# Reshaping a minibinder's interface with a bacterial YcfA-like protein

The starting design was an 88-residue minibinder that laid its third and fourth helices against a bacterial YcfA-like protein.

Target sequence: MKKNEVERLFKKLELKTRSTGHNYGWLTVNEKKILRVHYSHGKGDIPDKIVSKIRGQLKLSLKDFKDLIDCSLNYNNYINILKQKGIID

Starting design: HLSEEELVDAQEREFFGGISERDIEEFRRLSERSFRNFRRDLREDFREAAREYLRTGNERAYREEFRSLARVYREQFLGDLRLLRGLQ

Co-folded model of the target and the binder:
């Protein structure tokens, strides 16, 4: 997985990051911090183990995660998945 | 009348009090750098919550925010520990 694909994902989910980095952010819904997405990686493509960690932090199946990356699953679809899982009221 | 730093220190103590000492020692042993980075991020979020509490005086919201942050960070602590074990 390419690093710019992760950056686009952070932007798509409107993750709130700190001034010091783009390697982590909070999914915030109605001003509540719901999920934290974070990874540590140097230069180059993201290893499969790190990609799997990011997917697990997002609480997504492999299919839904791929759909989120390729834009067939949008932000509202993702929020609804979290509601169905009971992570968001 | 606790200061921001005292609030963060108290939150961190309570946070790690919910994790076994064996897991804490193992995480630090496997990667001291990852542990420092985890702790730094945790304390920055606790500091933000402490600042909001000091501004508003809303203790109930402060406790609710701590519970939410602690739940997420404890899950991630164990997840990061599993990842570190797999790299050995």
């Amino acid at each position: 997985m390419k690093k710019n694909e992760v950056e686009r994902l952070f932007k798509k989910l409107e993750l709130k990051t700190r001034s010091t980095g783009h390697n982590y952010g909070w999914l915030t819904v109605n001003e509540k911090k719901i999920l934290r997405v974070h990874y540590s990686h140097g230069k180059g493509d993201i290893p499969d183990k790190i990609v799997s960690k990011i997917r697990g932090q997002l609480k997504l199946s492999l299919k839904d995660f791929k759909d989120l990356i390729d834009c067939s699953l949008n932000y509202n679809n993702y929020i609804n998945i979290l509601k169905q899982k009971g992570i968001i009221d | 009348h606790l200061s921001e730093e005292e609030l963060v220190d108290a939150q961190e103590r309570e946070f790690f009090g919910g994790i076994s000492e064996r897991d804490i020692e193992e995480f630090r042993r496997l990667s001291e750098r990852s542990f420092r980075n985890f702790r730094r991020d945790l304390r920055e979020d606790f500091r933000e919550a402490a600042r909001e509490y000091l501004r508003t005086g809303n203790e109930r919201a402060y406790r609710e925010e701590f519970r939410s942050l602690a739940r997420v960070y404890r899950e991630q602590f164990l997840g990061d520990l599993r990842l570190l074990r797999g790299l050995q």

All structures and binding effects described here were predicted by computation, and none was measured in a laboratory.

Binder helix 3 presented an acidic face to basic target residues, with salt bridges from D41 to R36, E44 to R18, D45 to R18 and K33, and E48 to K33. On helix 4, binder L69, V72 and Y73 gathered around W26, on a target strand, while binder Y73 and Q76 hydrogen-bonded to target R36. Binder E75 and D80 paired with target K59 and K53, respectively, and binder L83 rested on K49 in a target helix.

Each mutant was made from the template, meaning the best design so far, and compared with it. All replacements were in the binder.

## E44K, E48D and L69R

E44 had paired with target R18, E48 with target K33, and L69 had lain against target W26. The mutant was predicted to bind far worse, and no reliable binding arrangement emerged. Adding positive charge opposite a basic surface probably caused repulsion, though the three effects could not be separated.

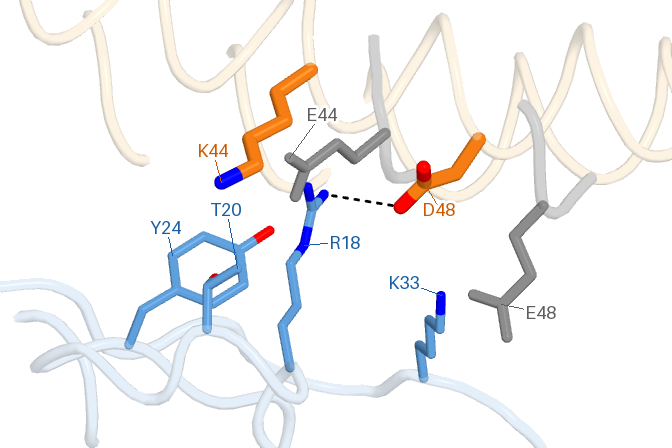
E44K and E48D near target R18, T20, Y24 and K33, with old side chains in gray, new ones in orange and target residues in blue. These views use one predicted model apiece and draw its polar contacts as dashes; some don't hold up in repeat predictions, and the text doesn't count them.

## E44W

E44 had both leaned on target R18 and formed a salt bridge with it. Tryptophan left predicted binding about the same, so the template stayed. W44 still lay against R18, while binder D45 lost its bridge to that arginine. Contact between the broad ring and the arginine may have offset the lost charge pairing.

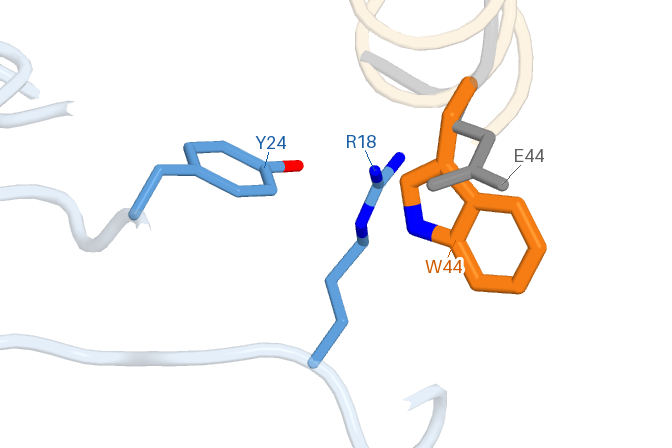
E44W beside target R18 and Y24.

## L83F

L83 had touched only target K49. With phenylalanine there, predicted binding hardly moved, and the replacement was not kept. The ring reached target K49, I50 and K53, and binder D80 gained a hydrogen bond to target H38. The contacts did not explain why this wider footprint brought no benefit.

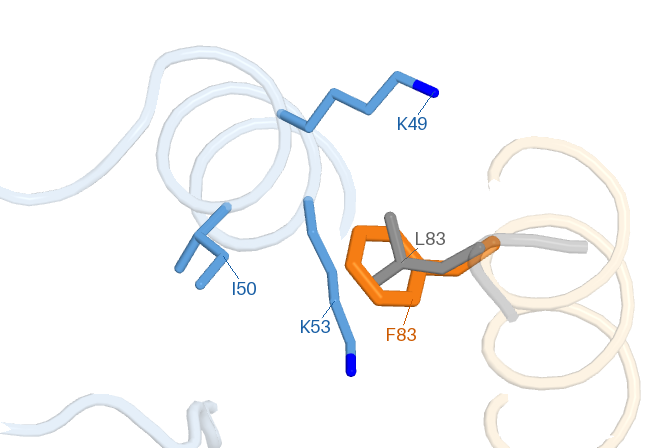
L83F beside target K49, I50 and K53.

## E44W and D45L

Both acids had paired with target R18, and D45 had also bridged to target K33 and hydrogen-bonded to target W26. A large predicted loss followed, with no dependable placement of the binder. Since E44W alone was neutral, suspicion fell on D45L, as leucine could make none of those polar interactions.

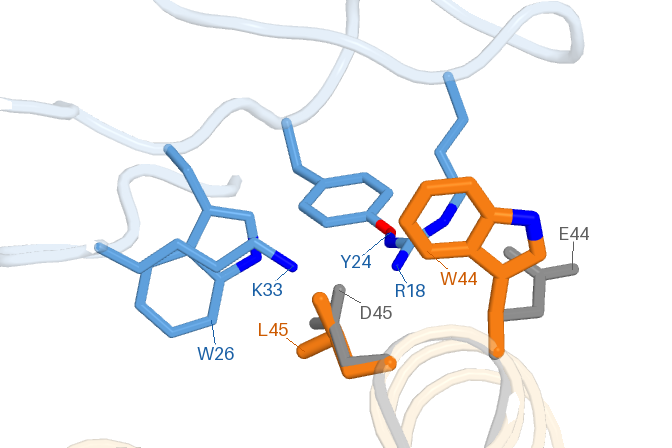
D45L and E44W laid onto the template's pose, near target R18, Y24, W26 and K33.

## D41Q

D41 had formed a salt bridge with target R36. This single replacement was predicted to bind far worse, leaving the complex poorly defined. Glutamine is polar but longer and uncharged, suggesting that this site needed aspartate's charge, its short reach, or both.

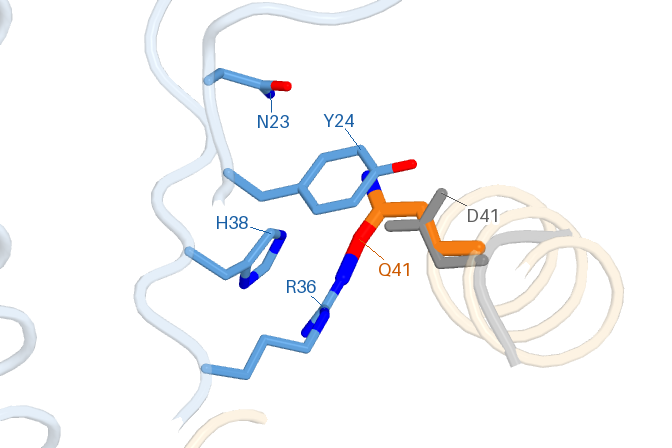
D41Q among target N23, Y24, R36 and H38.

## D41L and Q76N

Both old residues had held target R36, D41 by a salt bridge and Q76 by hydrogen bonds to its backbone and side chain. The predicted loss was large, and the binder found no convincing position. Given the D41Q result, removing the aspartate could have been enough to explain it.

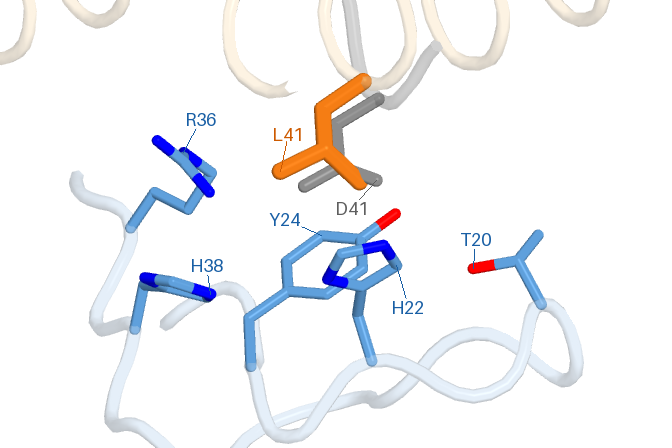
D41L among target T20, H22, Y24, R36 and H38.

## E44W, S68T and L83F

E44 had paired with target R18, S68 had grazed target K33, and L83 had rested on target K49. This mutant was predicted to bind better and became the template, carrying all three replacements forward.

W44 lay against target R18, and F83 spread across target K49, I50 and K53. T68 and binder L69 now pressed on target K33, which lost its bridge to binder D45, while binder D80 gained a hydrogen bond to target H38. Threonine's extra methyl group may have suited the lysine's hydrocarbon stem. E44W and L83F had each been neutral, but S68T was never tested alone, so the credit belonged to the combination.

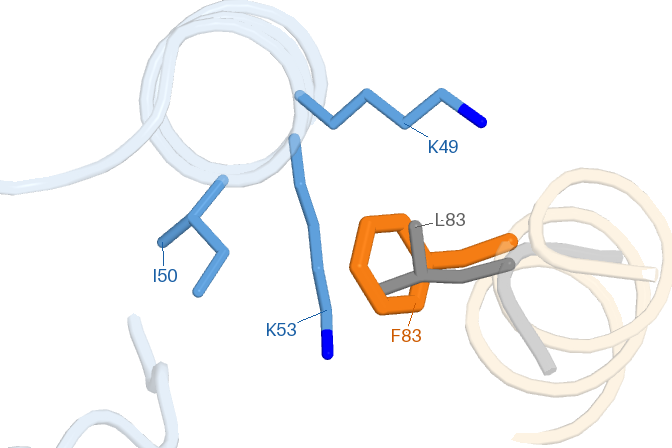
L83F with target K49, I50 and K53.

## D45Q, E75Q and G86Q

D45 had engaged target R18 and W26, E75 had paired with target K59, and the backbone of G86 had hydrogen-bonded to target K49. Predicted binding was far worse, with no trustworthy model of the complex. Removing two negative charges facing a basic target was a plausible cause, though replacing glycine might also have disturbed the helix end.

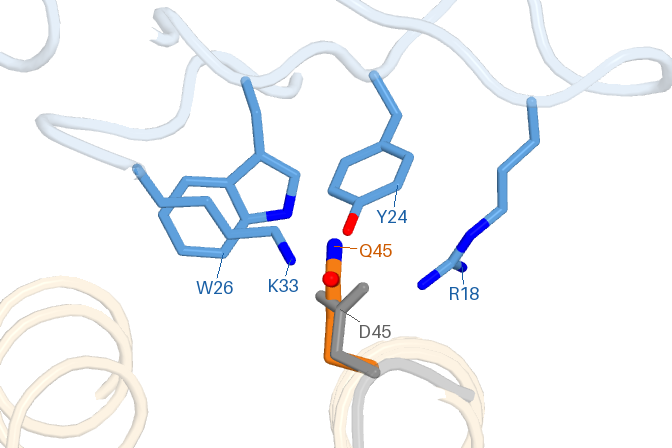
D45Q laid onto the template's pose, near target R18, Y24, W26 and K33.

## S34E

S34, on helix 3, had made no lasting contact with the target. Glutamate brought a predicted gain and joined the template. E34 hydrogen-bonded to S40 in a target loop, and binder D41 settled against target Y24, although binder D45 lost its bridge to target R18. The longer side chain probably spanned a gap that serine could not, and its charge may have suited the basic surface.

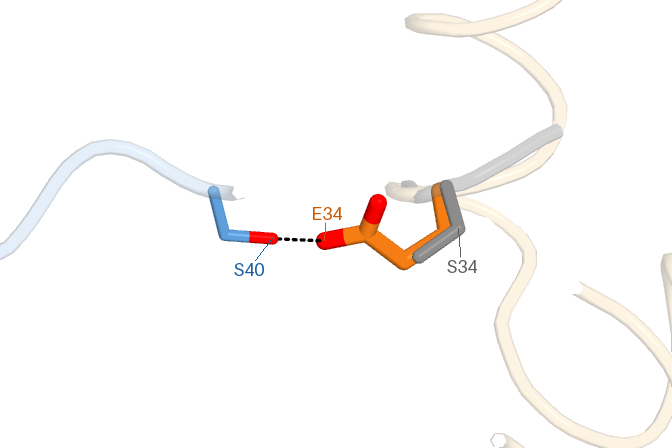
S34E beside target S40.

## D41Q and L69V

In this template, D41 bridged target R18 and R36 and touched target Y24, while L69 lay against target W26 and K33. The pair of replacements gave a large predicted loss. The binder sat differently, with Q41 hydrogen-bonding to target S52 and touching target G56, and V69 making no steady contact. The shift fitted the idea that D41 anchored the original arrangement.

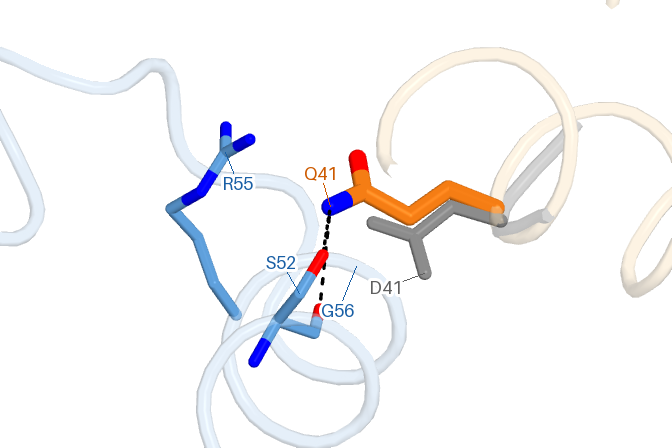
D41Q near target S52, R55 and G56, with the old binder laid onto the new pose.

## Q76D and D80L

Q76 had hydrogen-bonded to target R36, while D80 had hydrogen-bonded to target H38 and paired with target K53. The mutant was predicted to bind far worse.

D76 formed a salt bridge with target R36, and L80 touched target H38 and K53 without the former polar bonds. Elsewhere, binder D41 lost its bridge to target R18, binder T68 its contact with target K33, and binder Y73 its hydrogen bond to target R36. The new charge pair apparently could not repay that wider disruption.

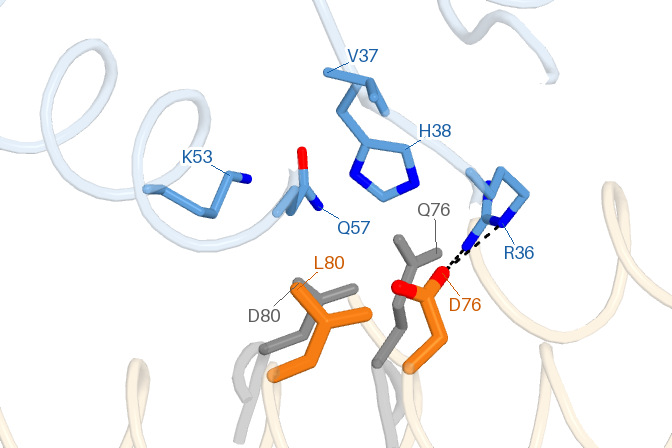
Q76D and D80L near target R36, V37, H38, K53 and Q57.

## R40Q, D45Y and D80H

R40 had sat near the similarly charged target R18. D45 had hydrogen-bonded to target Y24 and W26, and D80 had held target H38 and K53. The result was a large predicted loss, without a well-defined complex. Any relief from repulsion was probably outweighed by exchanging two small, well-connected acids for rings.

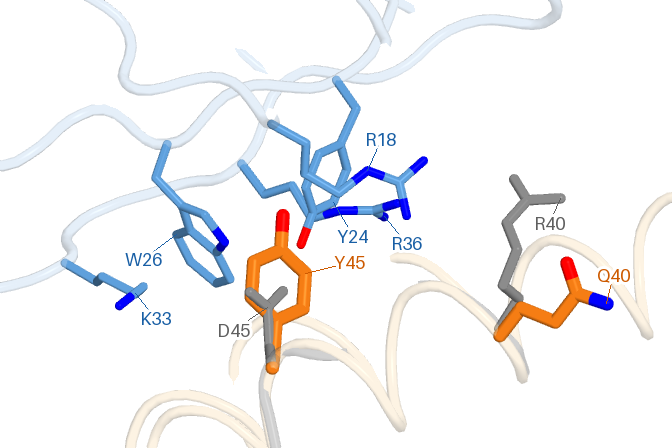
D45Y and R40Q laid onto the template's pose, near target R18, Y24, W26, K33 and R36.

## R40W, E48Q and L69F

R40 had faced target R18, E48 had paired with target K33, and L69 had touched target W26 and K33. This combination was predicted to bind worse. W40 only brushed R18, Q48 had no stable partner, and F69 kept leucine's neighbors. The larger rings seemingly added too little to make up for the missing salt bridge.

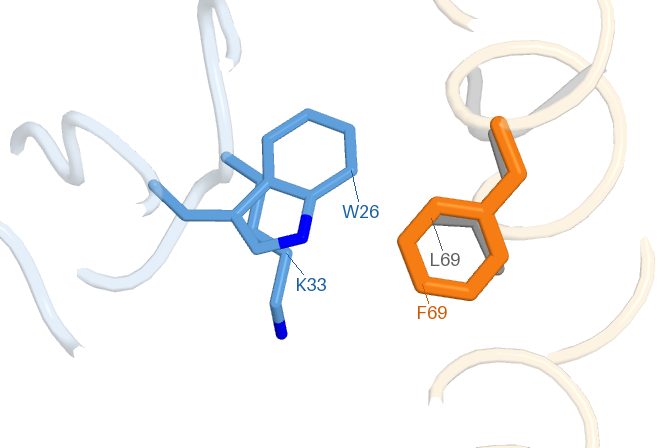
L69F beside target W26 and K33.

## D45H, Y73K and F83S

D45 had bonded to target Y24 and W26, Y73 had lain across target W26 and R36, and F83 had covered target K49 and K53. Predicted binding fell sharply, and the binder could not be placed reliably. Losing aromatic packing, disturbing D45's hydrogen bonds and putting lysine near an arginine could each have contributed.

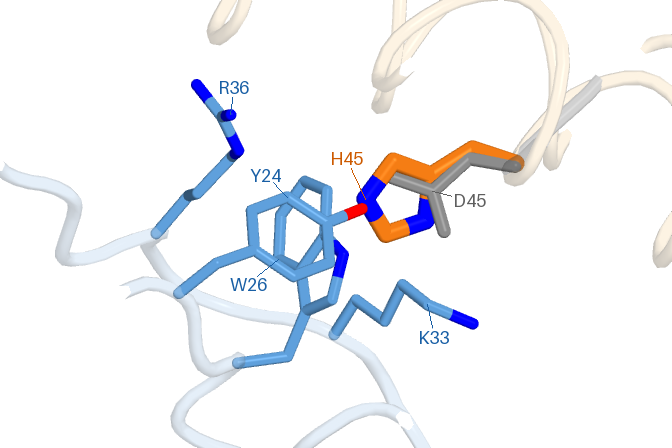
D45H laid onto the template's pose, near target Y24, W26, K33 and R36.

## D45S, Y73E and E75Y

D45 and Y73 had flanked target W26, with Y73 also bonding to target R36, and E75 had paired with target K59. The predicted loss was large, and no credible arrangement remained. Although glutamate might have complemented R36, shrinking both side chains beside W26 probably left that ring poorly covered.

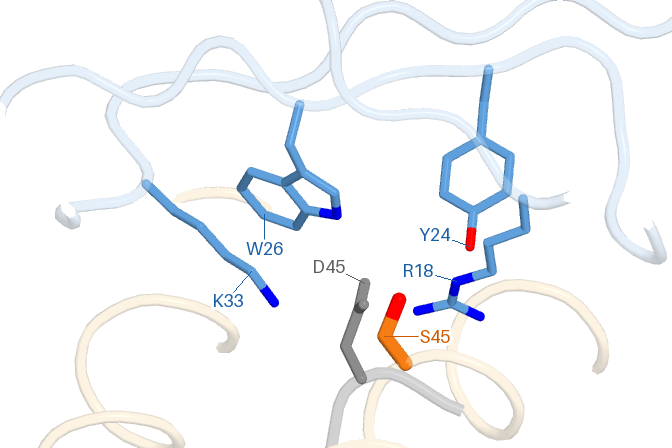
D45S near target R18, Y24, W26 and K33.

## V72A

V72 had sat against target W26. The alanine mutant was predicted to bind far worse and had no settled position on the target. As the only replacement, it showed how much depended on valine's small branched side chain, which likely filled a hydrophobic space beside the tryptophan.

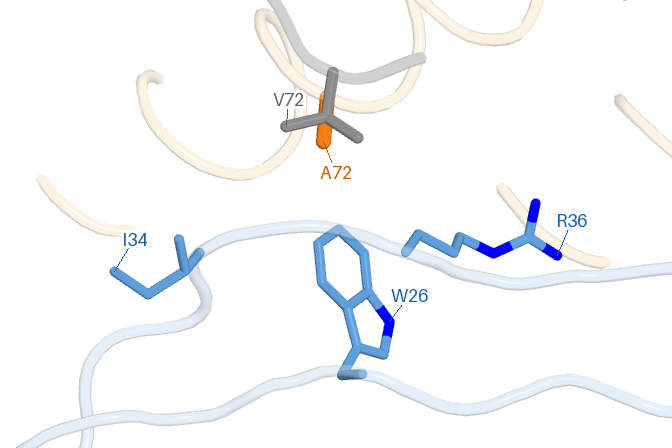
V72A near target W26, I34 and R36.

## E34D and D41Q

E34 had reached target S40, and D41 had engaged target R18, Y24 and R36. Together the replacements produced a large predicted loss. D34 made no steady contact, presumably being too short. Q41 hydrogen-bonded to target R36 in place of the salt bridges, and binder D45 lost its hydrogen bond to target Y24. A neutral amide again seemed a poor substitute for D41.

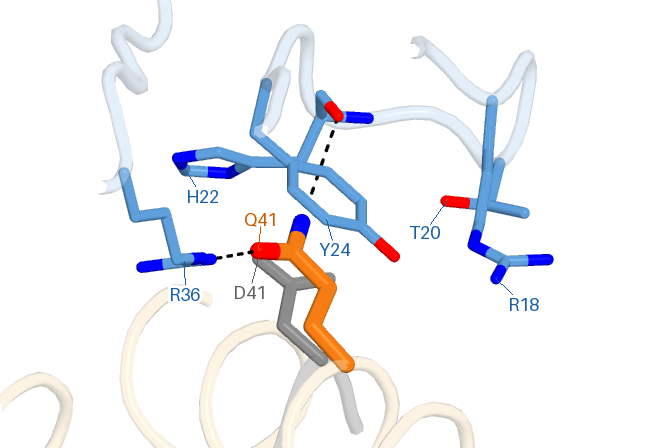
D41Q among target R18, T20, H22, Y24 and R36.

## L69I and Q76N

L69 had pressed on target W26 and K33, and Q76 had lain along target R36, bonding to its backbone and side chain. The mutant was predicted to bind better, and both replacements were kept.

I69 only grazed its old partners, and N76 retained just the hydrogen bond to the R36 side chain. However, binder V72 gained contact with target L35 and R36, and binder D45 nestled against target Y24. The shorter reach of the new side chains may have let their neighbors sit closer, though neither replacement was isolated. The result also pointed to D41L as the likelier problem in the earlier mutant containing Q76N.

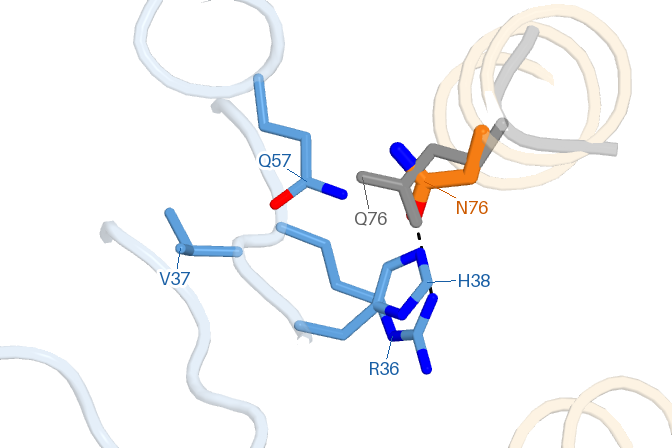
Q76N near target R36, V37, H38 and Q57.

## The design with S34E, E44W, S68T, L69I, Q76N and L83F

That last mutant was the best overall and was predicted to bind far better than the starting design.

Final design: HLSEEELVDAQEREFFGGISERDIEEFRRLSEREFRNFRRDLRWDFREAAREYLRTGNERAYREEFRTIARVYRENFLGDLRFLRGLQ

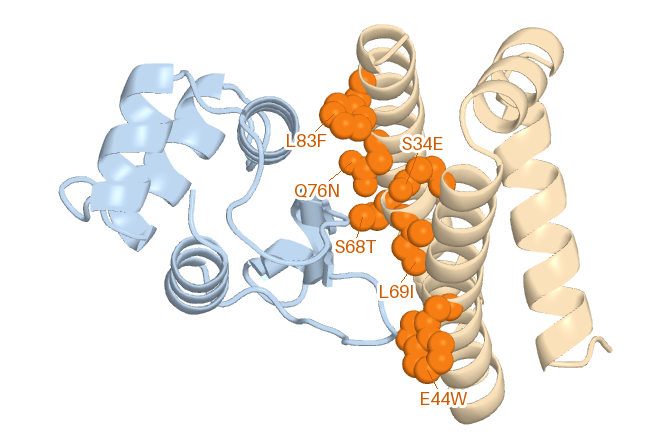
The whole final complex, with the target in pale blue, the binder in pale orange and side chains that differ from the start as orange spheres.

## What this target wanted from a binder

The predictions favored a snug patch around target W26 and R36, bordered by acids. The clearest needs, each shown by a single replacement, were binder D41 opposite target R36 and the hydrophobic bulk of binder V72 against target W26. Binder D45, hydrogen-bonding to target Y24 and W26, and the aromatic Y73 also appeared central, although they were only replaced alongside other residues.

Around that core, the predictions favored a glutamate at binder position 34, long enough to reach target S40. The best design kept binder acids E65, E75 and D80 opposite target K33, K59 and K53, respectively. Binder W44, T68 and F83, lying along target arginine and lysine side chains, brought a predicted gain as a group, as did the compact pair I69 and N76.

The changes to avoid, by these predictions, were neutralizing D41, shrinking V72, and combinations that removed D45, Y73 or D80 or added positive charge facing the target's basic residues.